# Mutating a minibinder against a glyoxalase-family protein

The target is a glyoxalase/fosfomycin resistance/dioxygenase domain-containing protein from a Chitinophagaceae bacterium.

Target sequence: MAVCIPFLGVPDMEQAVVWYTEIGFKCTGSNRFWEPNTPLTWAQLEWENAAFMLFPSEKKDNNSIKDAGLFFKVRQLNGLVEKLKQMARIIELTEEPHSNKVEVVFEDLNGFRITFSCG

Starting binder sequence: SIKLSEKDKKKIYKEVKKIIKKAEKEGENVDIEKIKKEYRKILSKYVGKDLANQVVNLAFIVSERLGKLSVSAFSSGVGMANTNQ

The two are predicted to dock like this:
């Protein structure tokens, strides 16, 4: 079965890794795993078995914004909504009474759109 | 996964640093395909040829985005190959 691991260019790699791990992602790899004293130039973030990568923004492309997003269908939120209320701009939050169904749309630290759907 | 001793990691990084310094002296005349060959040669001493090719290709994704060769870009290629085998 094929696997797709998308990537996202960010202006500050260290800030982004900290931000994503604070809301509950696990950093499962980085270039610092092999050489801890180098600048951070790649990181992989995972939630359950879903993953995406972070790379530095291209020098020429910092002002070019593309309409894209990530949709994570997950089994557990692990307190994500409460963390997002403190750390992110929530665009939409849907919680169904008497069920486990939650859907949250938010912007990351740089305005990138992400959806989590649980239930 | 890629399993390398700390001794082997140090040897690889020393060789990569030498290649980067040489490429910096060549400046605008640097031959990227030659650099890729040199990286592959170094890695092939410690891993299989197919994995060495994969690591080098992934490392250059980062080098192209940064516009330069670096140990961090090389380490990124190793990391991506190791994490997503």
């Amino acid at each position: 079965m094929a696997v797709c691991i998308p990537f996202l260019g960010v202006p500050d790699m260290e800030q982004a890794v900290v931000w994503y791990t604070e809301i509950g992602f696990k950093c499962t790899g980085s270039n610092r795993f092999w050489e801890p004293n180098t600048p951070l130039t790649w990181a992989q973030l995972e939630w359950e078995n879903a993953a995406f990568m972070l790379f530095p923004s291209e020098k020429k492309d910092n002002n070019s914004i593309k309409d894209a997003g990530l949709f994570f269908k997950v089994r557990q939120l692990n307190g994500l909504v409460e963390k997002l209320k403190q750390m992110a701009r929530i665009i939409e939050l849907t919680e169904e009474p008497h069920s486990n169904k939650v859907e949250v749309v938010f912007e990351d630290l740089n305005g990138f759109r992400i959806t989590f759907s649980c239930g | 996964s890629i399993k390398l001793s700390e001794k082997d990691k140090k040897k690889i990084y020393k060789e990569v640093k030498k290649i980067i310094k040489k490429a910096e002296k060549e400046g605008e005349n640097v031959d990227i395909e030659k650099i890729k060959k040199e990286y592959r040669k170094i890695l092939s001493k410690y891993v299989g040829k197919d994995l060495a090719n994969q690591v080098v290709n992934l490392a250059f994704i980062v080098s192209e985005r940064l516009g330069k060769l670096s140990v961090s870009a090389f380490s990124s290629g190793v990391g991506m190959a190791n994490t997503n085998q």

Every structure and effect described here comes from a computer model's assessment of the interface, not from measurement.

## Design 1: R65Y+G79T

How does the starting binder, the first incumbent, respond to R65Y+G79T?

Prediction: It binds far worse, with no reliable placement on the target. Binder R65, in helix 3, packs against target F55 and E58, forms a salt bridge with E58 and hydrogen-bonds to the P56 backbone. Tyrosine cannot supply that charge. Threonine also adds bulk at G79, which grazes target W42, so either mutation could be responsible.

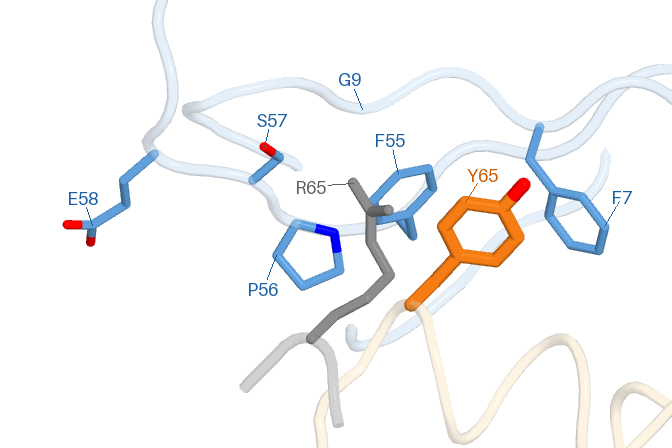
R65Y near target F55, P56 and E58, with the old side chain gray, the new one orange and target residues blue. In every panel, a dashed line is a polar contact in that particular model; the text goes by what most predictions agree on, which may be fewer bonds.

## Design 2: S76T+N84L

What follows from S76T+N84L, both in helix 4?

Prediction: Affinity decreases sharply, and the model cannot settle on a complex. In the incumbent, S76 hydrogen-bonds to target T41, and N84 to target Q44. Leucine has no polar side-chain group to offer, while threonine keeps a hydroxyl but adds a methyl that may crowd the site.

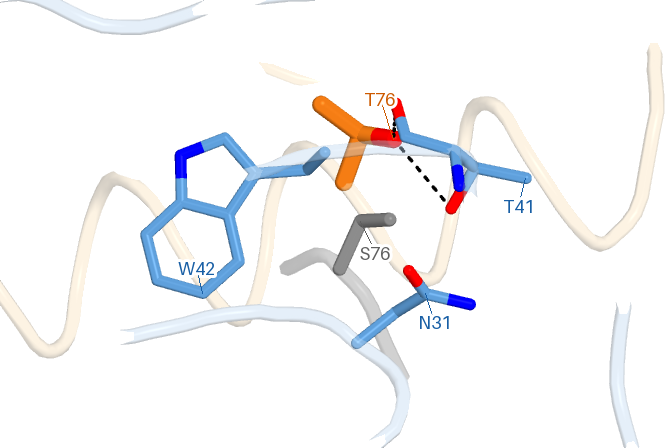
S76T beside target N31, T41 and W42.

## Design 3: S72G+A73F

What does S72G+A73F do in helix 4?

Prediction: The pair is very harmful, leaving the binding position uncertain. Binder S72 rests on target P39 and T41 and makes a backbone hydrogen bond to T41, which A73 only brushes. Glycine may loosen this segment, and phenylalanine may be too large for the space.

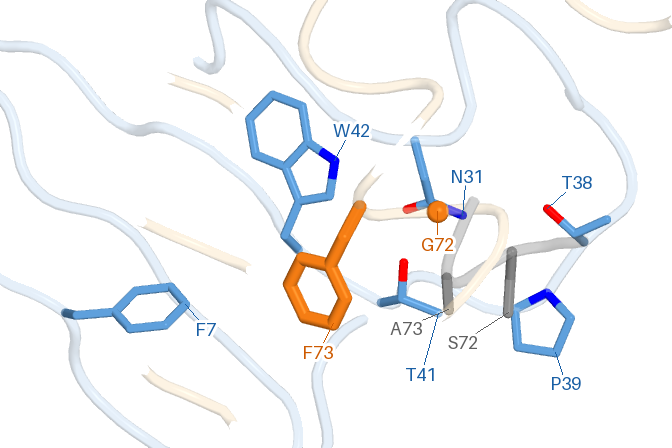
S72G+A73F with target T38, P39, T41 and W42.

## Design 4: K9N+L66I

How does K9N+L66I, in helices 1 and 3, compare with the incumbent?

Prediction: This design binds better and becomes the incumbent. Where K9 packed against target W34, the shorter N9 hydrogen-bonds to its backbone. I66 lies against target P56, as leucine did. Elsewhere, binder V71 gains contact with target E35 and T38, and binder N82 with W34, while binder I61 leaves target F55. The new hydrogen bond may help anchor helix 1, though neither mutation is tested alone.

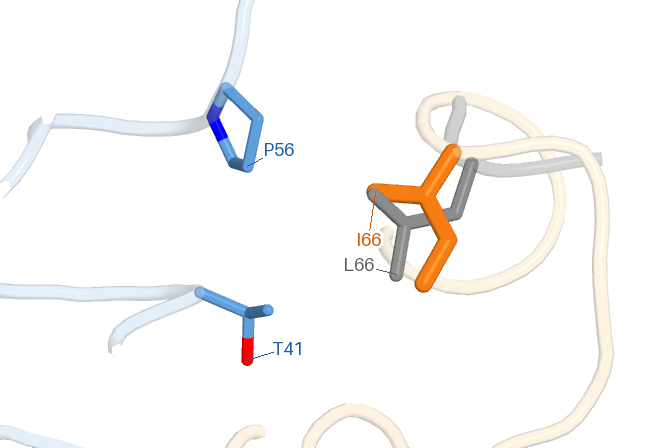
L66I next to target T41 and P56.

## Design 5: Y13D+V62A

With K9N+L66I carried forward, what is the effect of Y13D+V62A?

Prediction: Binding becomes far less likely, and no dependable complex emerges. Binder Y13 packs against target E35, so aspartate would bring like charges together. In helix 3, V62 touches target T41 and F55, and alanine would offer them less hydrophobic surface. Both are plausible costs.

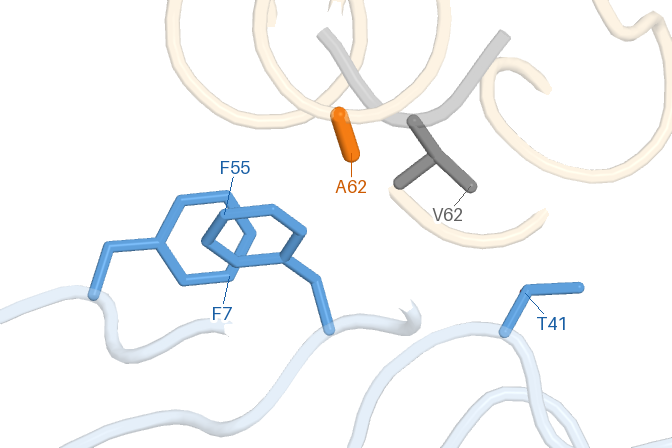
V62A with target F7, T41 and F55.

## Design 6: I66Y+V78D

How does the binder fare with I66Y+V78D?

Prediction: It binds much worse and has no well-defined position. The incumbent sets I66 against target P56 and V78 against target W34, both nonpolar pairings. Tyrosine may overfill the first site, and aspartate would put a charge against an aromatic ring at the second.

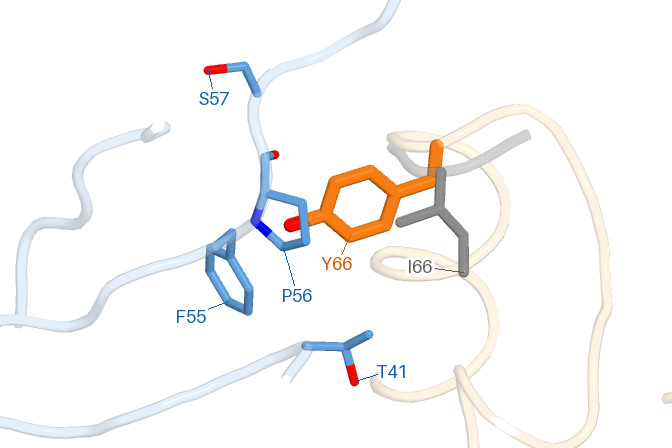
I66Y laid onto the incumbent's pose, near target F55, P56 and S57.

## Design 7: G79P+N84L

What happens when helix 4 carries G79P+N84L?

Prediction: Affinity falls steeply, and the model cannot place the binder with confidence. G79 lightly touches target W34 and W42, and proline here could distort the helix. Binder N84 packs against target I5 and hydrogen-bonds to Q44. Leucine might preserve the packing, but its side chain cannot make that bond.

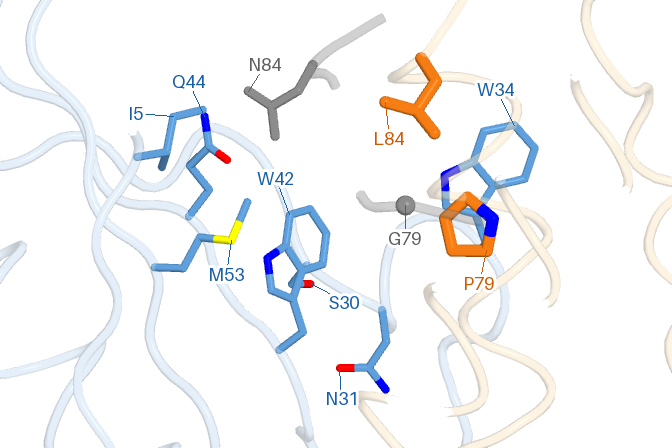
G79P+N84L laid onto the incumbent's pose, with target I5, W34, W42 and Q44.

## Design 8: I66L+A73E

What is the outcome of I66L+A73E?

Prediction: The combination is strongly harmful and yields no trustworthy arrangement. I66L restores the leucine that packs against target P56 in the starting complex. Suspicion therefore falls more on A73E, which puts a long, charged side chain where alanine just reaches target T41, although the reversion may contribute.

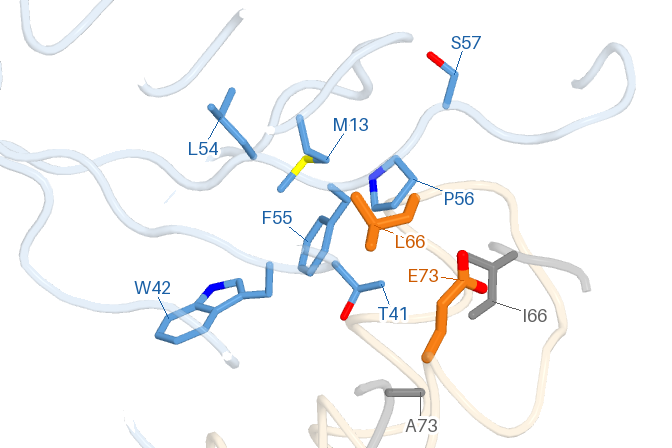
I66L+A73E laid onto the incumbent's pose, with target T41, W42, F55 and P56.

## Design 9: L4F+S76T

How does L4F+S76T affect the incumbent?

Prediction: The binder is much less likely to bind, and its placement is unresolved. L4, in the binder's opening loop, packs against target W34, while S76 hydrogen-bonds to target T41 and touches W42. Both replacements keep the general chemistry but add volume, which hints that space is limited at one site or both.

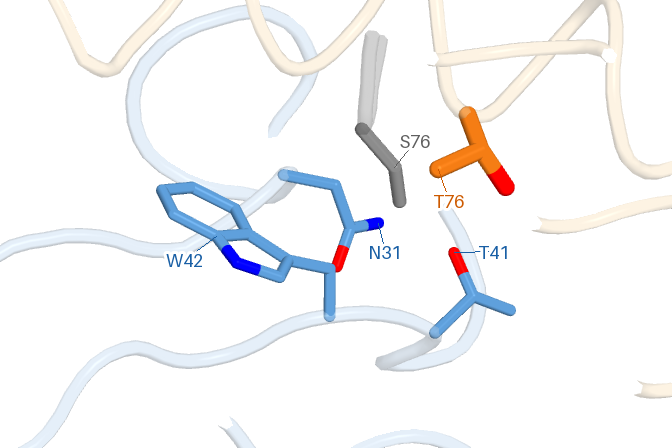
S76T laid onto the incumbent's pose, beside target N31, T41 and W42.

## Design 10: I2K+R65Q

What does the model make of I2K+R65Q?

Prediction: Affinity decreases greatly, with no convincing complex. Binder I2 provides nonpolar contact with target W34, and lysine adds a charge there. Glutamine at 65 can still donate hydrogen bonds, but it is shorter than arginine and cannot form the salt bridge with target E58.

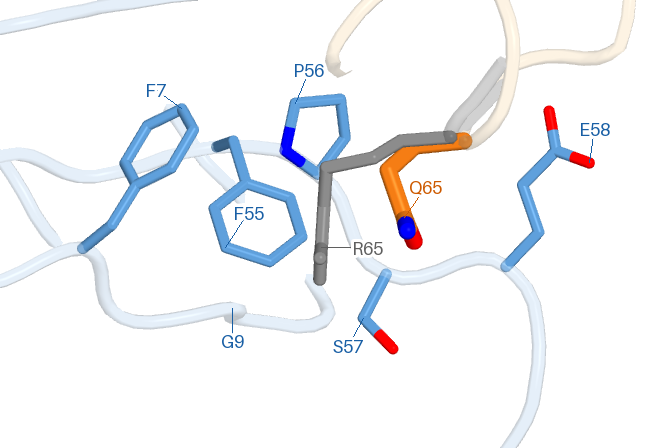
R65Q near target F55, P56 and E58.

## Design 11: I2V+S76T

Where does I2V+S76T leave the design?

Prediction: It binds far worse, in a shifted position. The smaller V2 loses isoleucine's steady contact with target W34. T76 hydrogen-bonds to target W42 instead of T41 and packs against W42 and M53. Binder I12, Y13 and V16 move onto W34, but N9 and R65 lose their hydrogen bonds to the target backbone, and R65 stops packing against E58. The new packing apparently fails to make up for those losses.

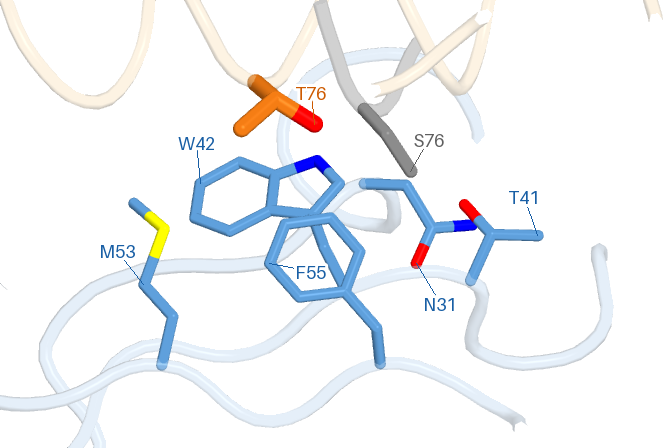
S76T among target T41, W42, M53 and F55.

## Design 12: R65K+V71K

What comes of the two lysines in R65K+V71K?

Prediction: They are very harmful together, and the model finds no clear binding mode. K65 keeps the positive charge but lacks arginine's broad guanidinium group, which may be needed to reach both target E58 and the P56 backbone. K71 replaces a compact valine that fits against target E35 and T38, so the loss could arise there too.

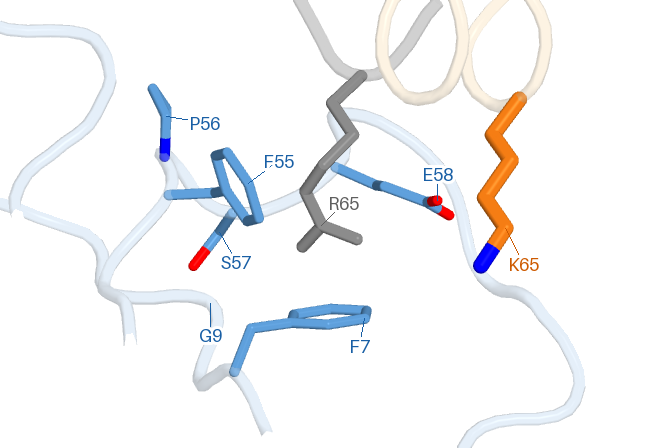
R65K laid onto the incumbent's pose, near target F55, P56 and E58.

## Design 13: V78H+N84R

How does helix 4 respond to V78H+N84R?

Prediction: Binding is far weaker, and the complex is left undefined. Histidine is larger and more polar than the valine lying against target W34. Arginine can hydrogen-bond, but it may be too long to sit between target I5 and Q44 as N84 does.

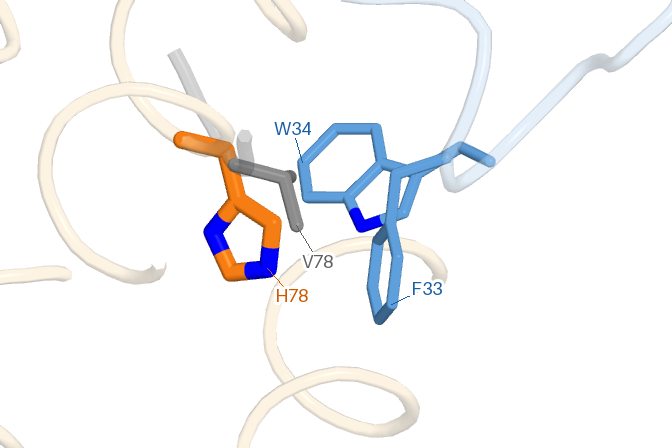
V78H beside target F33 and W34.

## Design 14: V71P+V78Q

What is expected from V71P+V78Q?

Prediction: The design is far less likely to bind and cannot be positioned reliably. Proline could alter the backbone where binder V71 meets target E35 and T38. Glutamine replaces the nonpolar V78 with a flexible, polar side chain that may suit target W34 less well.

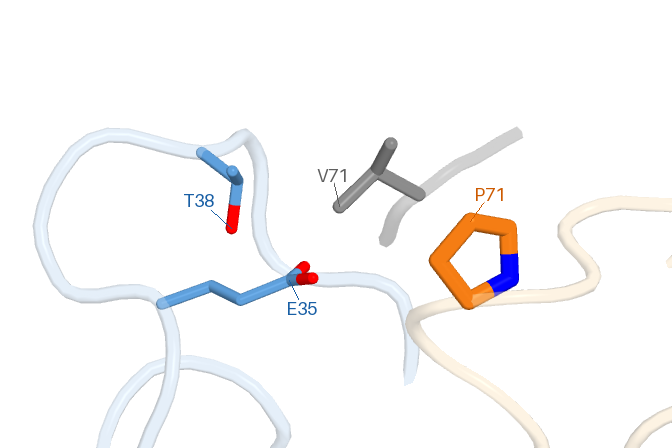
V71P with target E35 and T38.

## Design 15: Y13H+N82F

How does Y13H+N82F, in helices 1 and 4, compare with the incumbent?

Prediction: Affinity increases greatly, making this the new incumbent. Y13 packed against target E35 alone, whereas H13 touches both E35 and W34. F82 keeps asparagine's contact with W34 but presents an aromatic ring. Binder N9 now also packs against W34, and binder K17 forms a salt bridge with E35, while binder T83 leaves target W42. Fuller enclosure of W34 and the added charge pair may explain the gain, which belongs to the two mutations jointly.

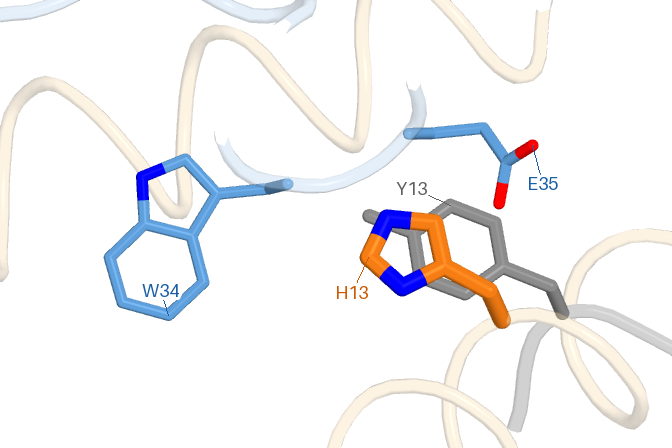
Y13H next to target W34 and E35.

## Design 16: V78W+F82M

With Y13H+N82F also carried forward, what does V78W+F82M do?

Prediction: The design binds worse, though the decline is milder than the other losses so far. Both new side chains still pack against target W34. Binder I66 gains contact with target T41, and binder S75 with E35, but L4 leaves W34 and N9 loses its hydrogen bond to that residue's backbone. The bulky W78 may displace these neighbors, or methionine may fit less well than phenylalanine.

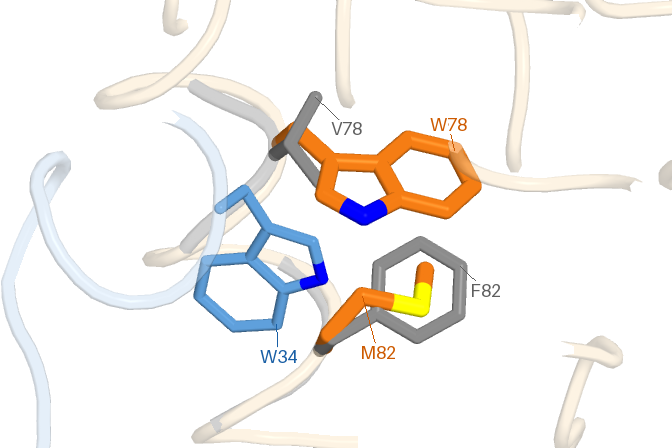
V78W+F82M around target W34.

## Design 17: S76T+V78W

What results from S76T+V78W?

Prediction: Affinity drops far below the incumbent's, and no credible complex forms. The mutations enlarge S76, which meets target T41 and W42, and V78, which meets W34. Design 16 keeps its interface with W78, and every design containing T76 fares very poorly. This points toward threonine as a liability, although it is never tested alone.

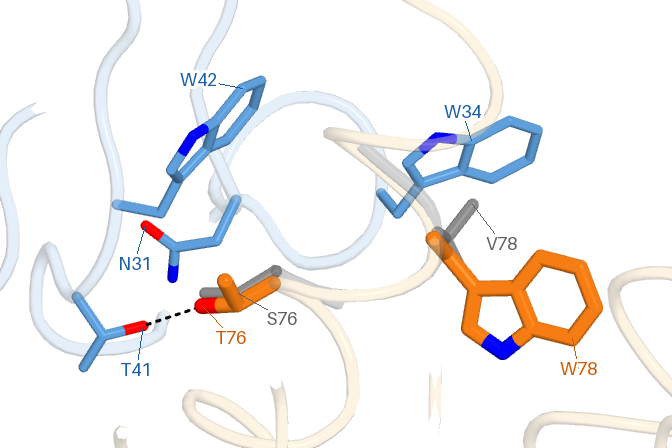
S76T+V78W with target N31, W34, T41 and W42.

## The final binder

Design 15 is the best overall, carrying K9N+Y13H+L66I+N82F. It is predicted to bind far better than the starting binder, and its interface is modelled with confidence.

Final sequence: SIKLSEKDNKKIHKEVKKIIKKAEKEGENVDIEKIKKEYRKILSKYVGKDLANQVVNLAFIVSERIGKLSVSAFSSGVGMAFTNQ

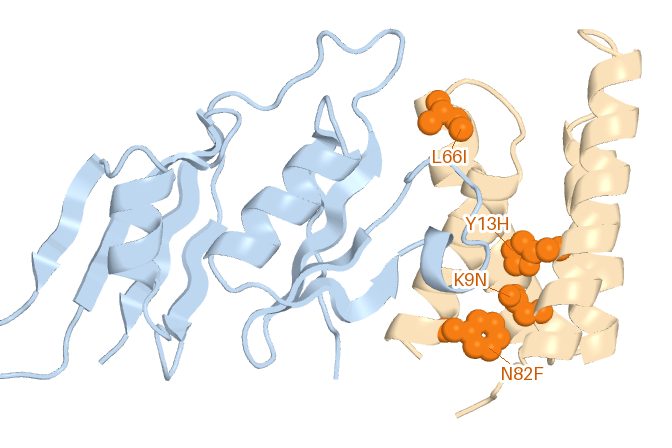
The final complex, with the target pale blue, the binder pale orange and side chains that differ from the start as orange spheres.

## What this target wants from a binder

The predictions favor surrounding target W34 with nonpolar side chains at binder L4, V78 and F82, together with H13 and an N9 that hydrogen-bonds to its backbone. Neighboring target E35 takes packing from H13 and V71 and a positive charge from K17.

A second hydrophobic patch, target W42, M53, F55 and P56, is covered by binder M80, V62 and I66. Arginine is favored at 65, where it lies against F55 and E58 and bonds to the P56 backbone. Small polar residues suit the remaining sites: binder S72 and S76 hydrogen-bond to target T41, and binder N84 to target Q44.

Because the mutations come in pairs, individual preferences remain inferences. The predictions argue against replacing R65, S76 or N84, enlarging A73 or G79, putting aspartate at 13, making V78 polar or bulky, and introducing proline into helix 4.